The target is a ubiquitin-like domain-containing protein from Pooideae.

Target sequence: MLTIKVVGQEKVVHHTTRMTDKLKVFMDVWYHKVPNVTYGTGVFLYDGLRVRRNMTPVGLEMEDGDMLDFFEHMDGGAGPFIVGSM

Starting antibody Fv, numbered sequentially along each chain: VH: QVQLQESGPGLVKPSETLSLTCTVSGYVISDQFVFGWIRQPPGKGLEWIGSIYQLGLTYYNPSLKTRVTISVDTSKNQFSLKLSSVTAADTAVYYCARGLLDENRPLPRFRRAFDIWGQGTMVTVSS VL: QSALTQPPSASGSPGQSVTISCTGTSSDIGGFNYVSWYQQHPGKAPKLMIYEVSKRPSGVPDRFSGSKSGNTASLTVSGLQAEDEADYYCSSYTISTGWVFGGGTKLTVL

This is the structural model for those sequences.
Amino acid sequence: MLTIKVVGQEKVVHHTTRMTDKLKVFMDVWYHKVPNVTYGTGVFLYDGLRVRRNMTPVGLEMEDGDMLDFFEHMDGGAGPFIVGSM
Amino acid sequence: QVQLQESGPGLVKPSETLSLTCTVSGYVISDQFVFGWIRQPPGKGLEWIGSIYQLGLTYYNPSLKTRVTISVDTSKNQFSLKLSSVTAADTAVYYCARGLLDENRPLPRFRRAFDIWGQGTMVTVSS
Amino acid sequence: QSALTQPPSASGSPGQSVTISCTGTSSDIGGFNYVSWYQQHPGKAPKLMIYEVSKRPSGVPDRFSGSKSGNTASLTVSGLQAEDEADYYCSSYTISTGWVFGGGTKLTVL
Repeated sequence: MLTIKVVGQEKVVHHTTRMTDKLKVFMDVWYHKVPNVTYGTGVFLYDGLRVRRNMTPVGLEMEDGDMLDFFEHMDGGAGPFIVGSM
Repeated sequence: QVQLQESGPGLVKPSETLSLTCTVSGYVISDQFVFGWIRQPPGKGLEWIGSIYQLGLTYYNPSLKTRVTISVDTSKNQFSLKLSSVTAADTAVYYCARGLLDENRPLPRFRRAFDIWGQGTMVTVSS
Repeated sequence: QSALTQPPSASGSPGQSVTISCTGTSSDIGGFNYVSWYQQHPGKAPKLMIYEVSKRPSGVPDRFSGSKSGNTASLTVSGLQAEDEADYYCSSYTISTGWVFGGGTKLTVL
């Protein structure tokens, strides 16, 4: 078991999981705790690596107390990203 | 060797938009990156403005969030800062910086610090 | 202005050790292991000396070391040399995302 933090712009959620559990469980817990964000529209990064739903803590070599960064949809739309951002 | 260089007007009028560009050399902006903007008022300390990640993902200092836009142009290997509605309190040296990556792993990991900084550019807000 | 508290100055003689403190809260230094220290000589950009509390980037001498206890981080400079005279800033990741910095410490080599 390890405890990780999911960190958004103004919110932190702690979550405890098994090393072999898929991170989609985390992602879904996060969306339930931030209901003002549309389900599935955000991006999760682990130390700058994009996290996919079927990745696991063991596959990412995560440690207890590690952190995921969450970003809302505006960053994937017409925001500050210009040419070459696809 | 990675280098960052800030460019933009050194003088900006109150209420207008401060606009700076950081040109990156020796490193190709690709699928994974972290860049930041940090400022330092004359004789004072450092203040983080914001950071940009791949896919245009951004975090901004809450105190500046309503006035700040950071963007990246991968075709020009550049990223930029816009700060709207400036006042004299925005007079500072502005630095662009690269996030430290642990390149000893198959996929580089961000170590949540800034290891390569530009030389800085002074921006004065004055009428 | 600064979210982290540093002494405004520190000093030591060549060859001695100096420790600079950086005090925050459970929302930054106490809650995260992402404390960094930056050295800044007059008119120059900051240089990263310590990251993740105690790690040195390549090229930083091992006489620079970092630690933390509770809400206080410390930078120790041993074997003090004239070129160590500079301003030193701590920073920490925060619960509101992003970084906060200390107000800086001017280190004087006597």

All structures and binding effects described here are computed, not measured.

## Variant 1

Heavy F110 rests against target D47, and their backbones share a hydrogen bond. Is binding increased, decreased or unchanged by heavy F110->P?

Prediction: Greatly decreased, so the starting design remains the baseline. No reliable pose emerges. Proline lacks an amide hydrogen and restricts the backbone, which may disrupt the pairing with D47.

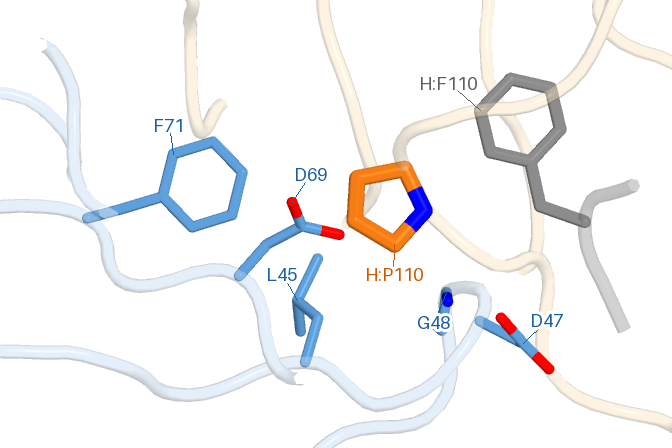
Heavy F110->P is overlaid on the earlier pose near target D47 and G48, with the old side chain gray, the new one orange and target residues blue. Only one of the repeated predictions is pictured each time, with dashes for its possible hydrogen bonds; the discussion ignores those that don't recur across predictions.

## Variant 2

Heavy L57 lies against target V43, L45 and F71, while heavy R111 forms a salt bridge with target D47. Is heavy L57->R + heavy R111->K affinity-enhancing, affinity-reducing or neutral?

Prediction: Strongly affinity-reducing, and discarded. There is no dependable pose to inspect. Placing a charge on a hydrophobic patch is plausibly costly, though either substitution could be responsible.

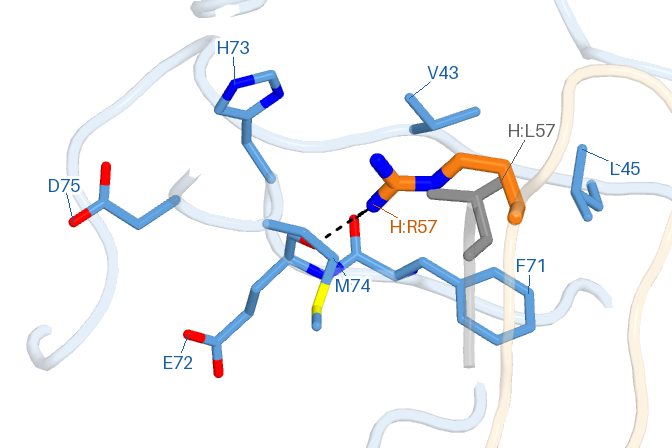
Heavy L57->R is shown with target V43, L45 and F71.

## Variant 3

Heavy L57 covers that hydrophobic patch, and the light G31 backbone hydrogen-bonds to target K5. Should heavy L57->A + light G31->D bind worse than the baseline?

Prediction: Yes, far worse, and the baseline stays. The pose is uncertain. Alanine may be too small to cover the patch, or losing glycine may strain CDR-L1.

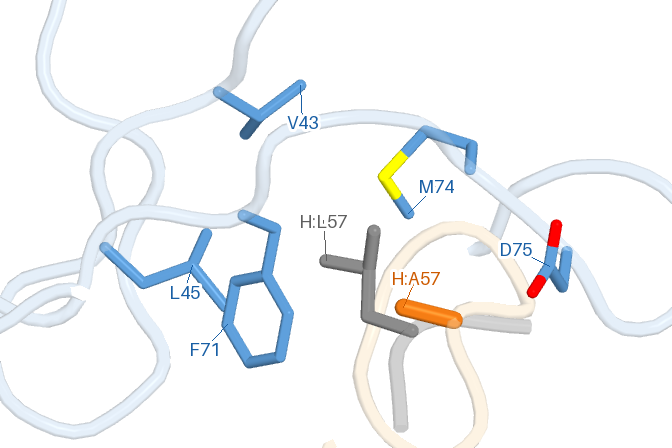
Heavy L57->A is shown with target V43, L45 and F71.

## Variant 4

Heavy Y59 hydrogen-bonds to the target backbone at V7 and F70 and touches G8, Q9, D69 and F71. Heavy L107 contacts target L49, and light I95 contacts target V12. How does heavy Y59->R + heavy L107->K + light I95->S affect binding?

Prediction: Binding increases, and this becomes the baseline. Heavy R59 keeps the backbone bonds and adds a salt bridge to target D69. Heavy K107 still meets target L49, while light S95 only grazes target V7 and V12. Heavy R109 trades its bond to the target L60 backbone for a bridge to D47. Better charge pairing is a likely reason, but no substitution is isolated.

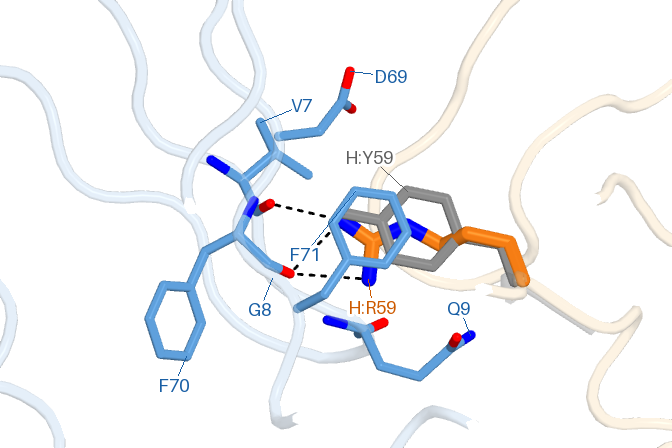
Heavy Y59->R is shown with target V7, D69, F70 and F71.

## Variant 5

Heavy Q32 brushes target G48 and L49, heavy G56 has no stable contact, and heavy R59 bonds to target V7, F70 and D69. Does heavy Q32->V + heavy G56->F + heavy R59->F enhance affinity, reduce it or neither?

Prediction: It reduces affinity and is dropped. In a shifted pose, heavy V32 loses contact, heavy F56 meets target H73, and heavy F59 touches only target F71. Losing the arginine's polar bonds probably contributes.

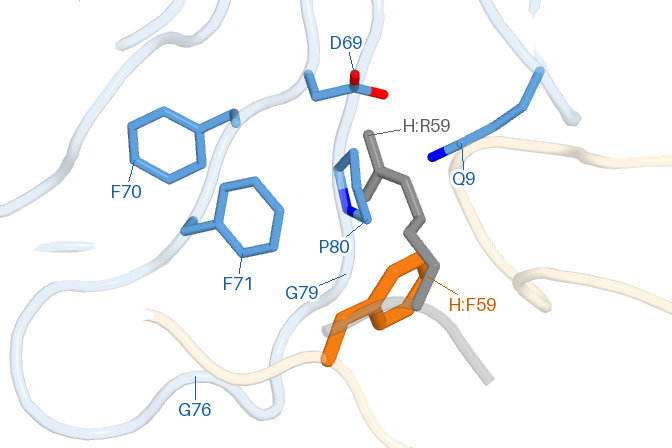
Heavy R59->F is shown with target Q9, D69, F70 and F71.

## Variant 6

Heavy R59 links to target D69 and nearby backbone, while light Y34 lies against target M67 and bonds to its backbone. Should heavy R59->N + light Y34->M bind worse than the baseline?

Prediction: Yes, worse, so neither is kept. The pose moves, heavy N59 hydrogen-bonds to target Q9 instead, and light M34 scarcely reaches target M67. Both positions give up polar bonds, and either loss could matter.

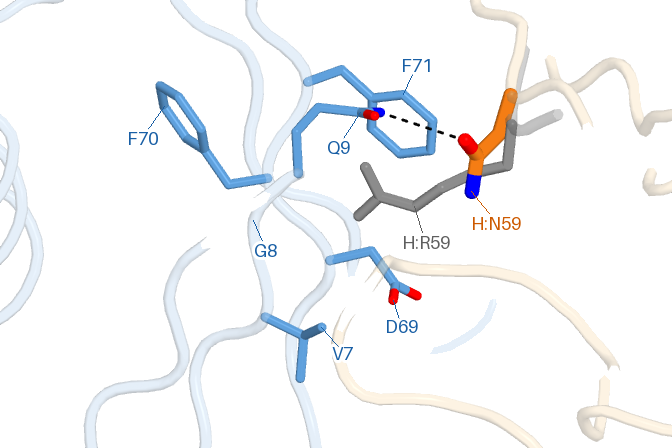
Heavy R59->N is shown with target V7, Q9, D69 and F70.

## Variant 7

Heavy I29, in CDR-H1, makes no lasting target contact. Is binding increased, decreased or unchanged by heavy I29->L?

Prediction: Essentially unchanged, and the baseline stands. Leucine makes no lasting contact either, so this conservative swap probably leaves the interface alone.

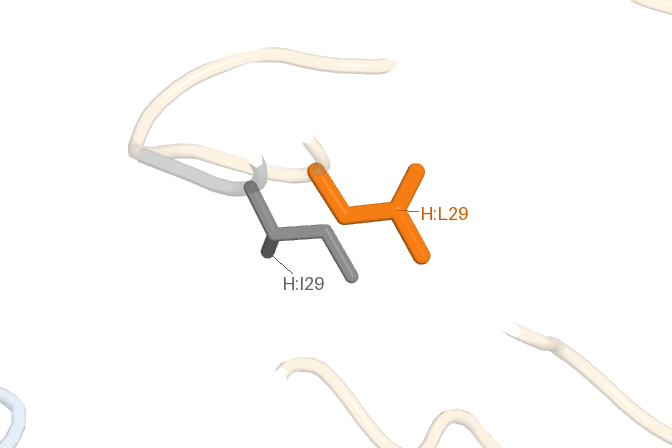
Heavy I29->L is shown with no target residue close enough to draw.

## Variant 8

Heavy G56, in CDR-H2, has no consistent target partner. Is heavy G56->Y affinity-enhancing, affinity-reducing or neutral?

Prediction: Affinity-enhancing, giving a new baseline. The pose shifts and heavy Y56 hydrogen-bonds to target R50, which heavy Q54 now also touches and bonds to. The gain belongs to this substitution, probably because tyrosine offers reach and a polar tip that glycine lacks.

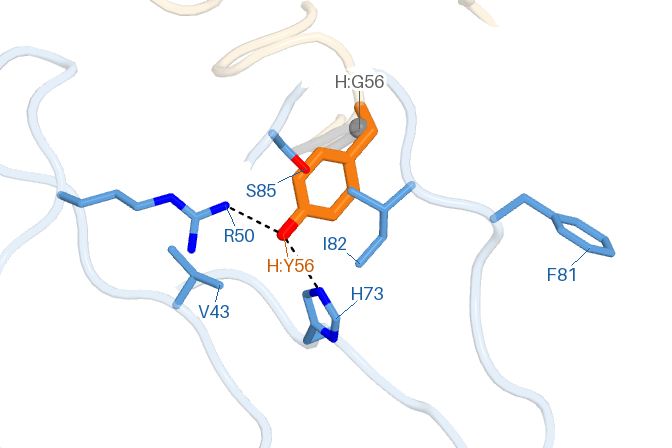
Heavy G56->Y is shown with target V43, R50 and H73.

## Variant 9

Heavy N104, in CDR-H3, does not steadily engage the target. Should heavy N104->K bind worse than the baseline?

Prediction: No, about the same, and it is not adopted. Lysine finds no partner either, suggesting that extra positive charge does little without an acidic group to pair with.

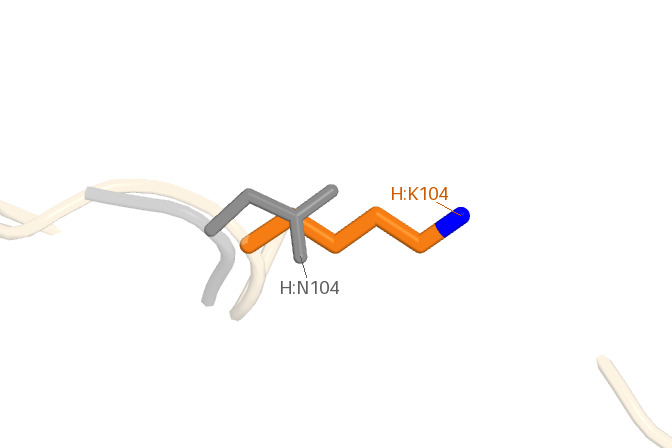
Heavy N104->K is shown with no target residue within drawing range.

## Variant 10

Heavy L55, heavy L101 and light S96 all lack stable target contacts in the baseline. How does heavy L55->G + heavy L101->E + light S96->L affect binding?

Prediction: Binding decreases, and the baseline holds. Light L96 nestles against target V7, Q9 and E10, and light S95 gains hydrogen bonds to target V7 and D69. Heavy G55 skims target F81 and V83, while heavy E101 has no partner. These added contacts do not explain the decline.

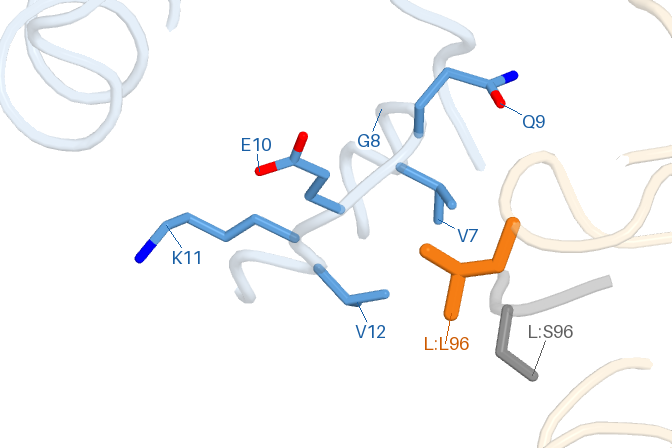
Light S96->L is shown with target V7, Q9 and E10.

## Variant 11

Light Y93, in CDR-L3, touches target M67 and hydrogen-bonds to target D69. Does light Y93->F enhance affinity, reduce it or neither?

Prediction: It is roughly neutral, so tyrosine stays. Light F93 loses the hydrogen bond but sits against target V7 and M67. The hydroxyl seems dispensable, or the added packing offsets its loss.

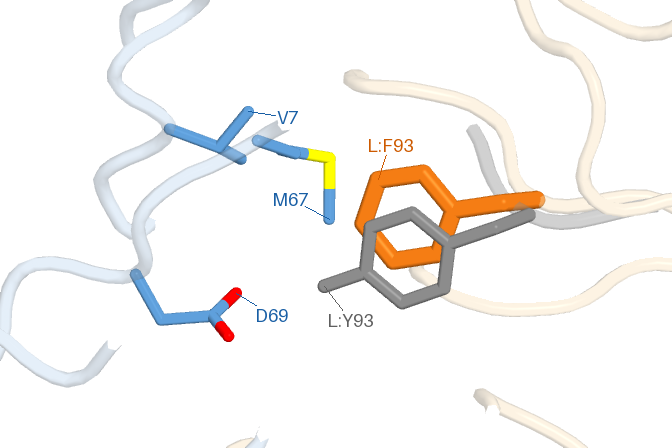
Light Y93->F is shown with target V7, M67 and D69.

## Variant 12

Heavy R112, in CDR-H3, forms salt bridges with target D47 and D69, touches target M67 and bonds to its backbone. Should heavy R112->T bind worse than the baseline?

Prediction: Yes, worse, so arginine stays. Heavy T112 holds no stable contact, and packing is also lost at target R50 and Y46. Threonine appears to lack both the length and the charge to link the acidic residues.

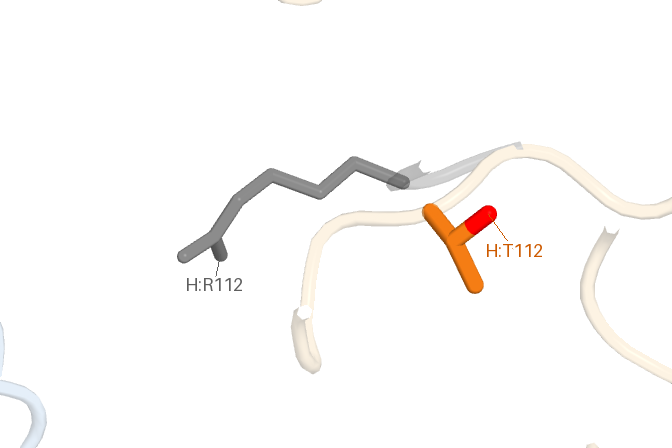
Heavy R112->T is shown with the old binder overlaid on the new pose and no target residue near enough to draw.

## Variant 13

Heavy F110 pairs backbones with target D47, and light Y93 contacts target M67 and D69. Is binding increased, decreased or unchanged by heavy F110->Y + light Y93->S?

Prediction: About unchanged, and neither is carried forward. Heavy Y110 preserves the backbone bond, light S93 only brushes target M67, and heavy R112 loses its bridge to target D47. Another aromatic residue may maintain the loop's shape, though the contacts do not show why the losses are tolerated.

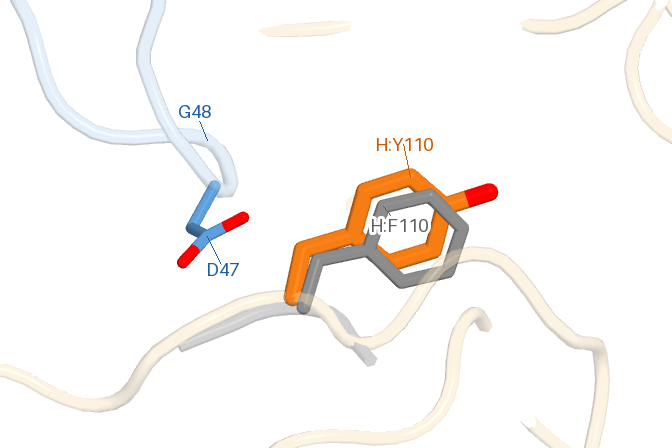
Heavy F110->Y is shown with target D47 and G48.

## Variant 14

Heavy L55 has no regular partner, while heavy F110 leans on target D47 and bonds to its backbone. Is heavy L55->I + heavy F110->R affinity-enhancing, affinity-reducing or neutral?

Prediction: Affinity-reducing, and set aside. Heavy I55 remains unengaged, and heavy R110 touches target G48 without the backbone bond. Light Y93 loses its bond to target D69, although heavy R109 gains a bridge to target E61. Arginine may disturb CDR-H3, but its effect is not isolated.

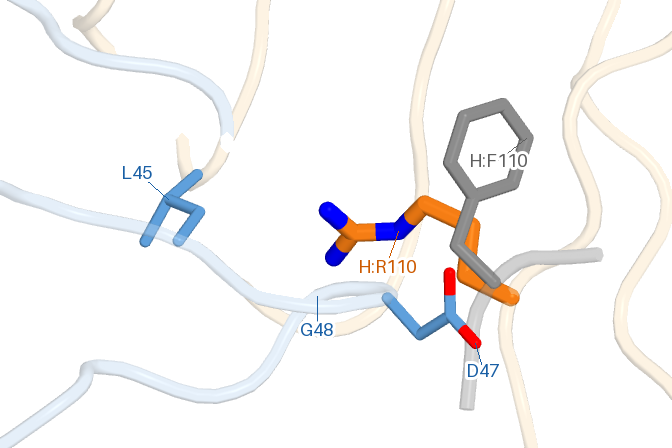
Heavy F110->R is shown with target L45, D47 and G48.

## Variant 15

Heavy K107 rests on target L49, and heavy F110 pairs with target D47. Should heavy K107->L + heavy F110->K bind worse than the baseline?

Prediction: Yes, worse, and the baseline is retained. Heavy L107 still meets target L49, and heavy K110 keeps the backbone bond while touching target G48. Heavy L57 and R109 lose packing on target L45 and L49, respectively. The backbone bond alone seems insufficient, and losing either the aromatic ring or the charge at heavy 107 could matter.

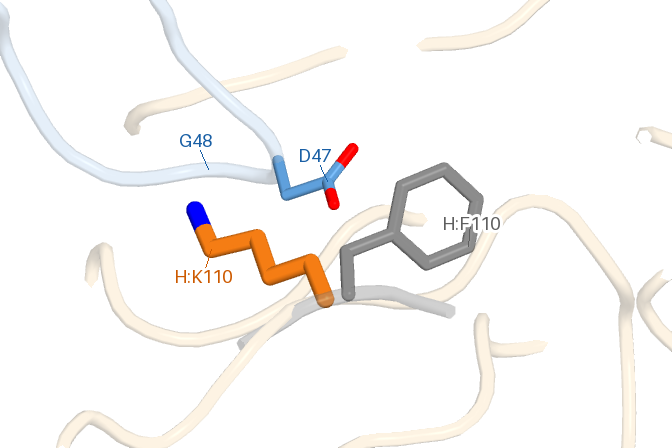
Heavy F110->K is shown with target D47 and G48.

## Variant 16

Heavy Y56 hydrogen-bonds to target R50, heavy R111 bridges to target D47, and heavy R112 engages target D47, M67 and D69. How does heavy Y56->F + heavy R111->F + heavy R112->D affect binding?

Prediction: Binding decreases sharply, and the variant is discarded. In an altered pose, heavy F56 meets target M74, heavy F111 meets target M67, and heavy D112 is disengaged. Heavy R105 also loses its bridge to target E61. Removing salt bridges while presenting a negative charge to an acidic surface is the likely cause.

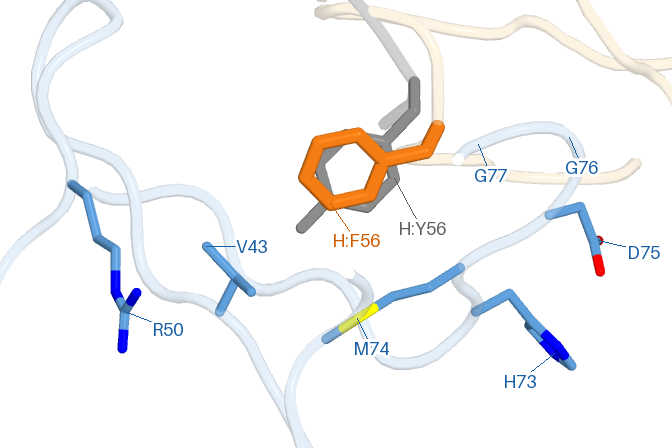
Heavy Y56->F is shown with target R50, H73 and M74.

## Variant 17

Light Y93 touches target M67 and hydrogen-bonds to target D69, while light S96 has no lasting contact. Is light Y93->R + light S96->L affinity-enhancing, affinity-reducing or neutral?

Prediction: Affinity-enhancing, and both join the baseline. Light R93 stays against target M67 and forms a salt bridge with D69, while light L96 just grazes target Q9. The new charge pair is the likelier contributor, though it is not tested alone.

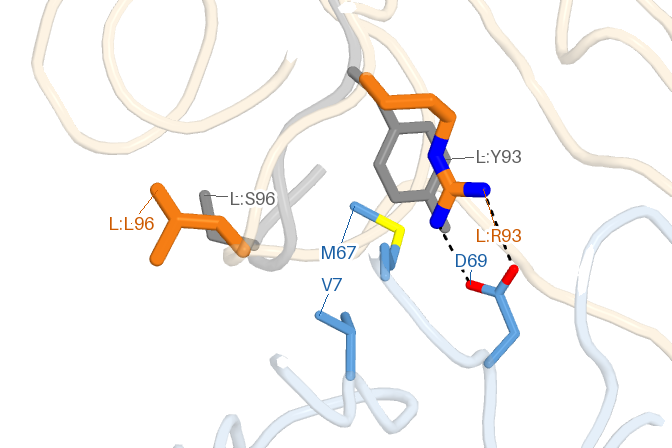
Light Y93->R + light S96->L is shown with target V7, M67 and D69.

## What the predictions favor

Variant 17 is the best design overall, carrying heavy G56->Y + heavy Y59->R + heavy L107->K + light Y93->R + light I95->S + light S96->L. It is predicted to bind far better than the start, with moderate confidence in the modelled interface.

Final sequence: VH: QVQLQESGPGLVKPSETLSLTCTVSGYVISDQFVFGWIRQPPGKGLEWIGSIYQLYLTRYNPSLKTRVTISVDTSKNQFSLKLSSVTAADTAVYYCARGLLDENRPKPRFRRAFDIWGQGTMVTVSS VL: QSALTQPPSASGSPGQSVTISCTGTSSDIGGFNYVSWYQQHPGKAPKLMIYEVSKRPSGVPDRFSGSKSGNTASLTVSGLQAEDEADYYCSSRTSLTGWVFGGGTKLTVL

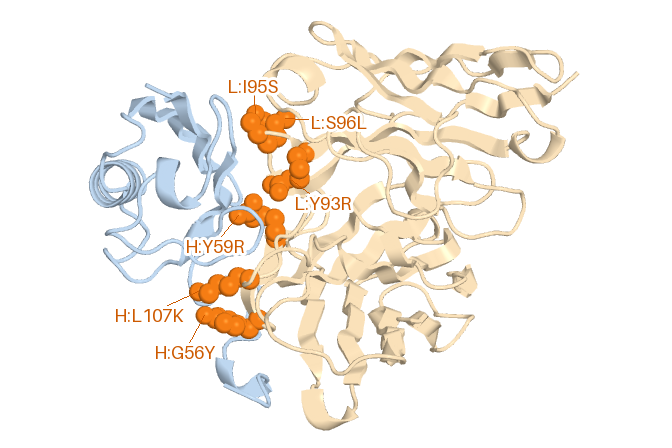
The final complex shows the target in pale blue, the binder in pale orange and side chains that differ from the start as orange spheres.

The predictions favor long, positive side chains facing target D47 and D69. The evidence is most direct for heavy R112, while support for heavy R59, heavy R111 and light R93 comes from combined substitutions. They also favor tyrosine at heavy 56 to reach target R50 and, less certainly, leucine at heavy 57 over target V43, L45 and F71. An aromatic residue seems to suit heavy 110, whose backbone pairs with target D47, and light Y34 supplies packing and a hydrogen bond at target M67.

Choices to avoid are threonine or aspartate at heavy 112, proline or a basic residue at heavy 110, arginine or alanine at heavy 57, and phenylalanine or asparagine at heavy 59, although most appear only alongside other substitutions. Positive charge without a partner, as at heavy 104, brings no predicted benefit.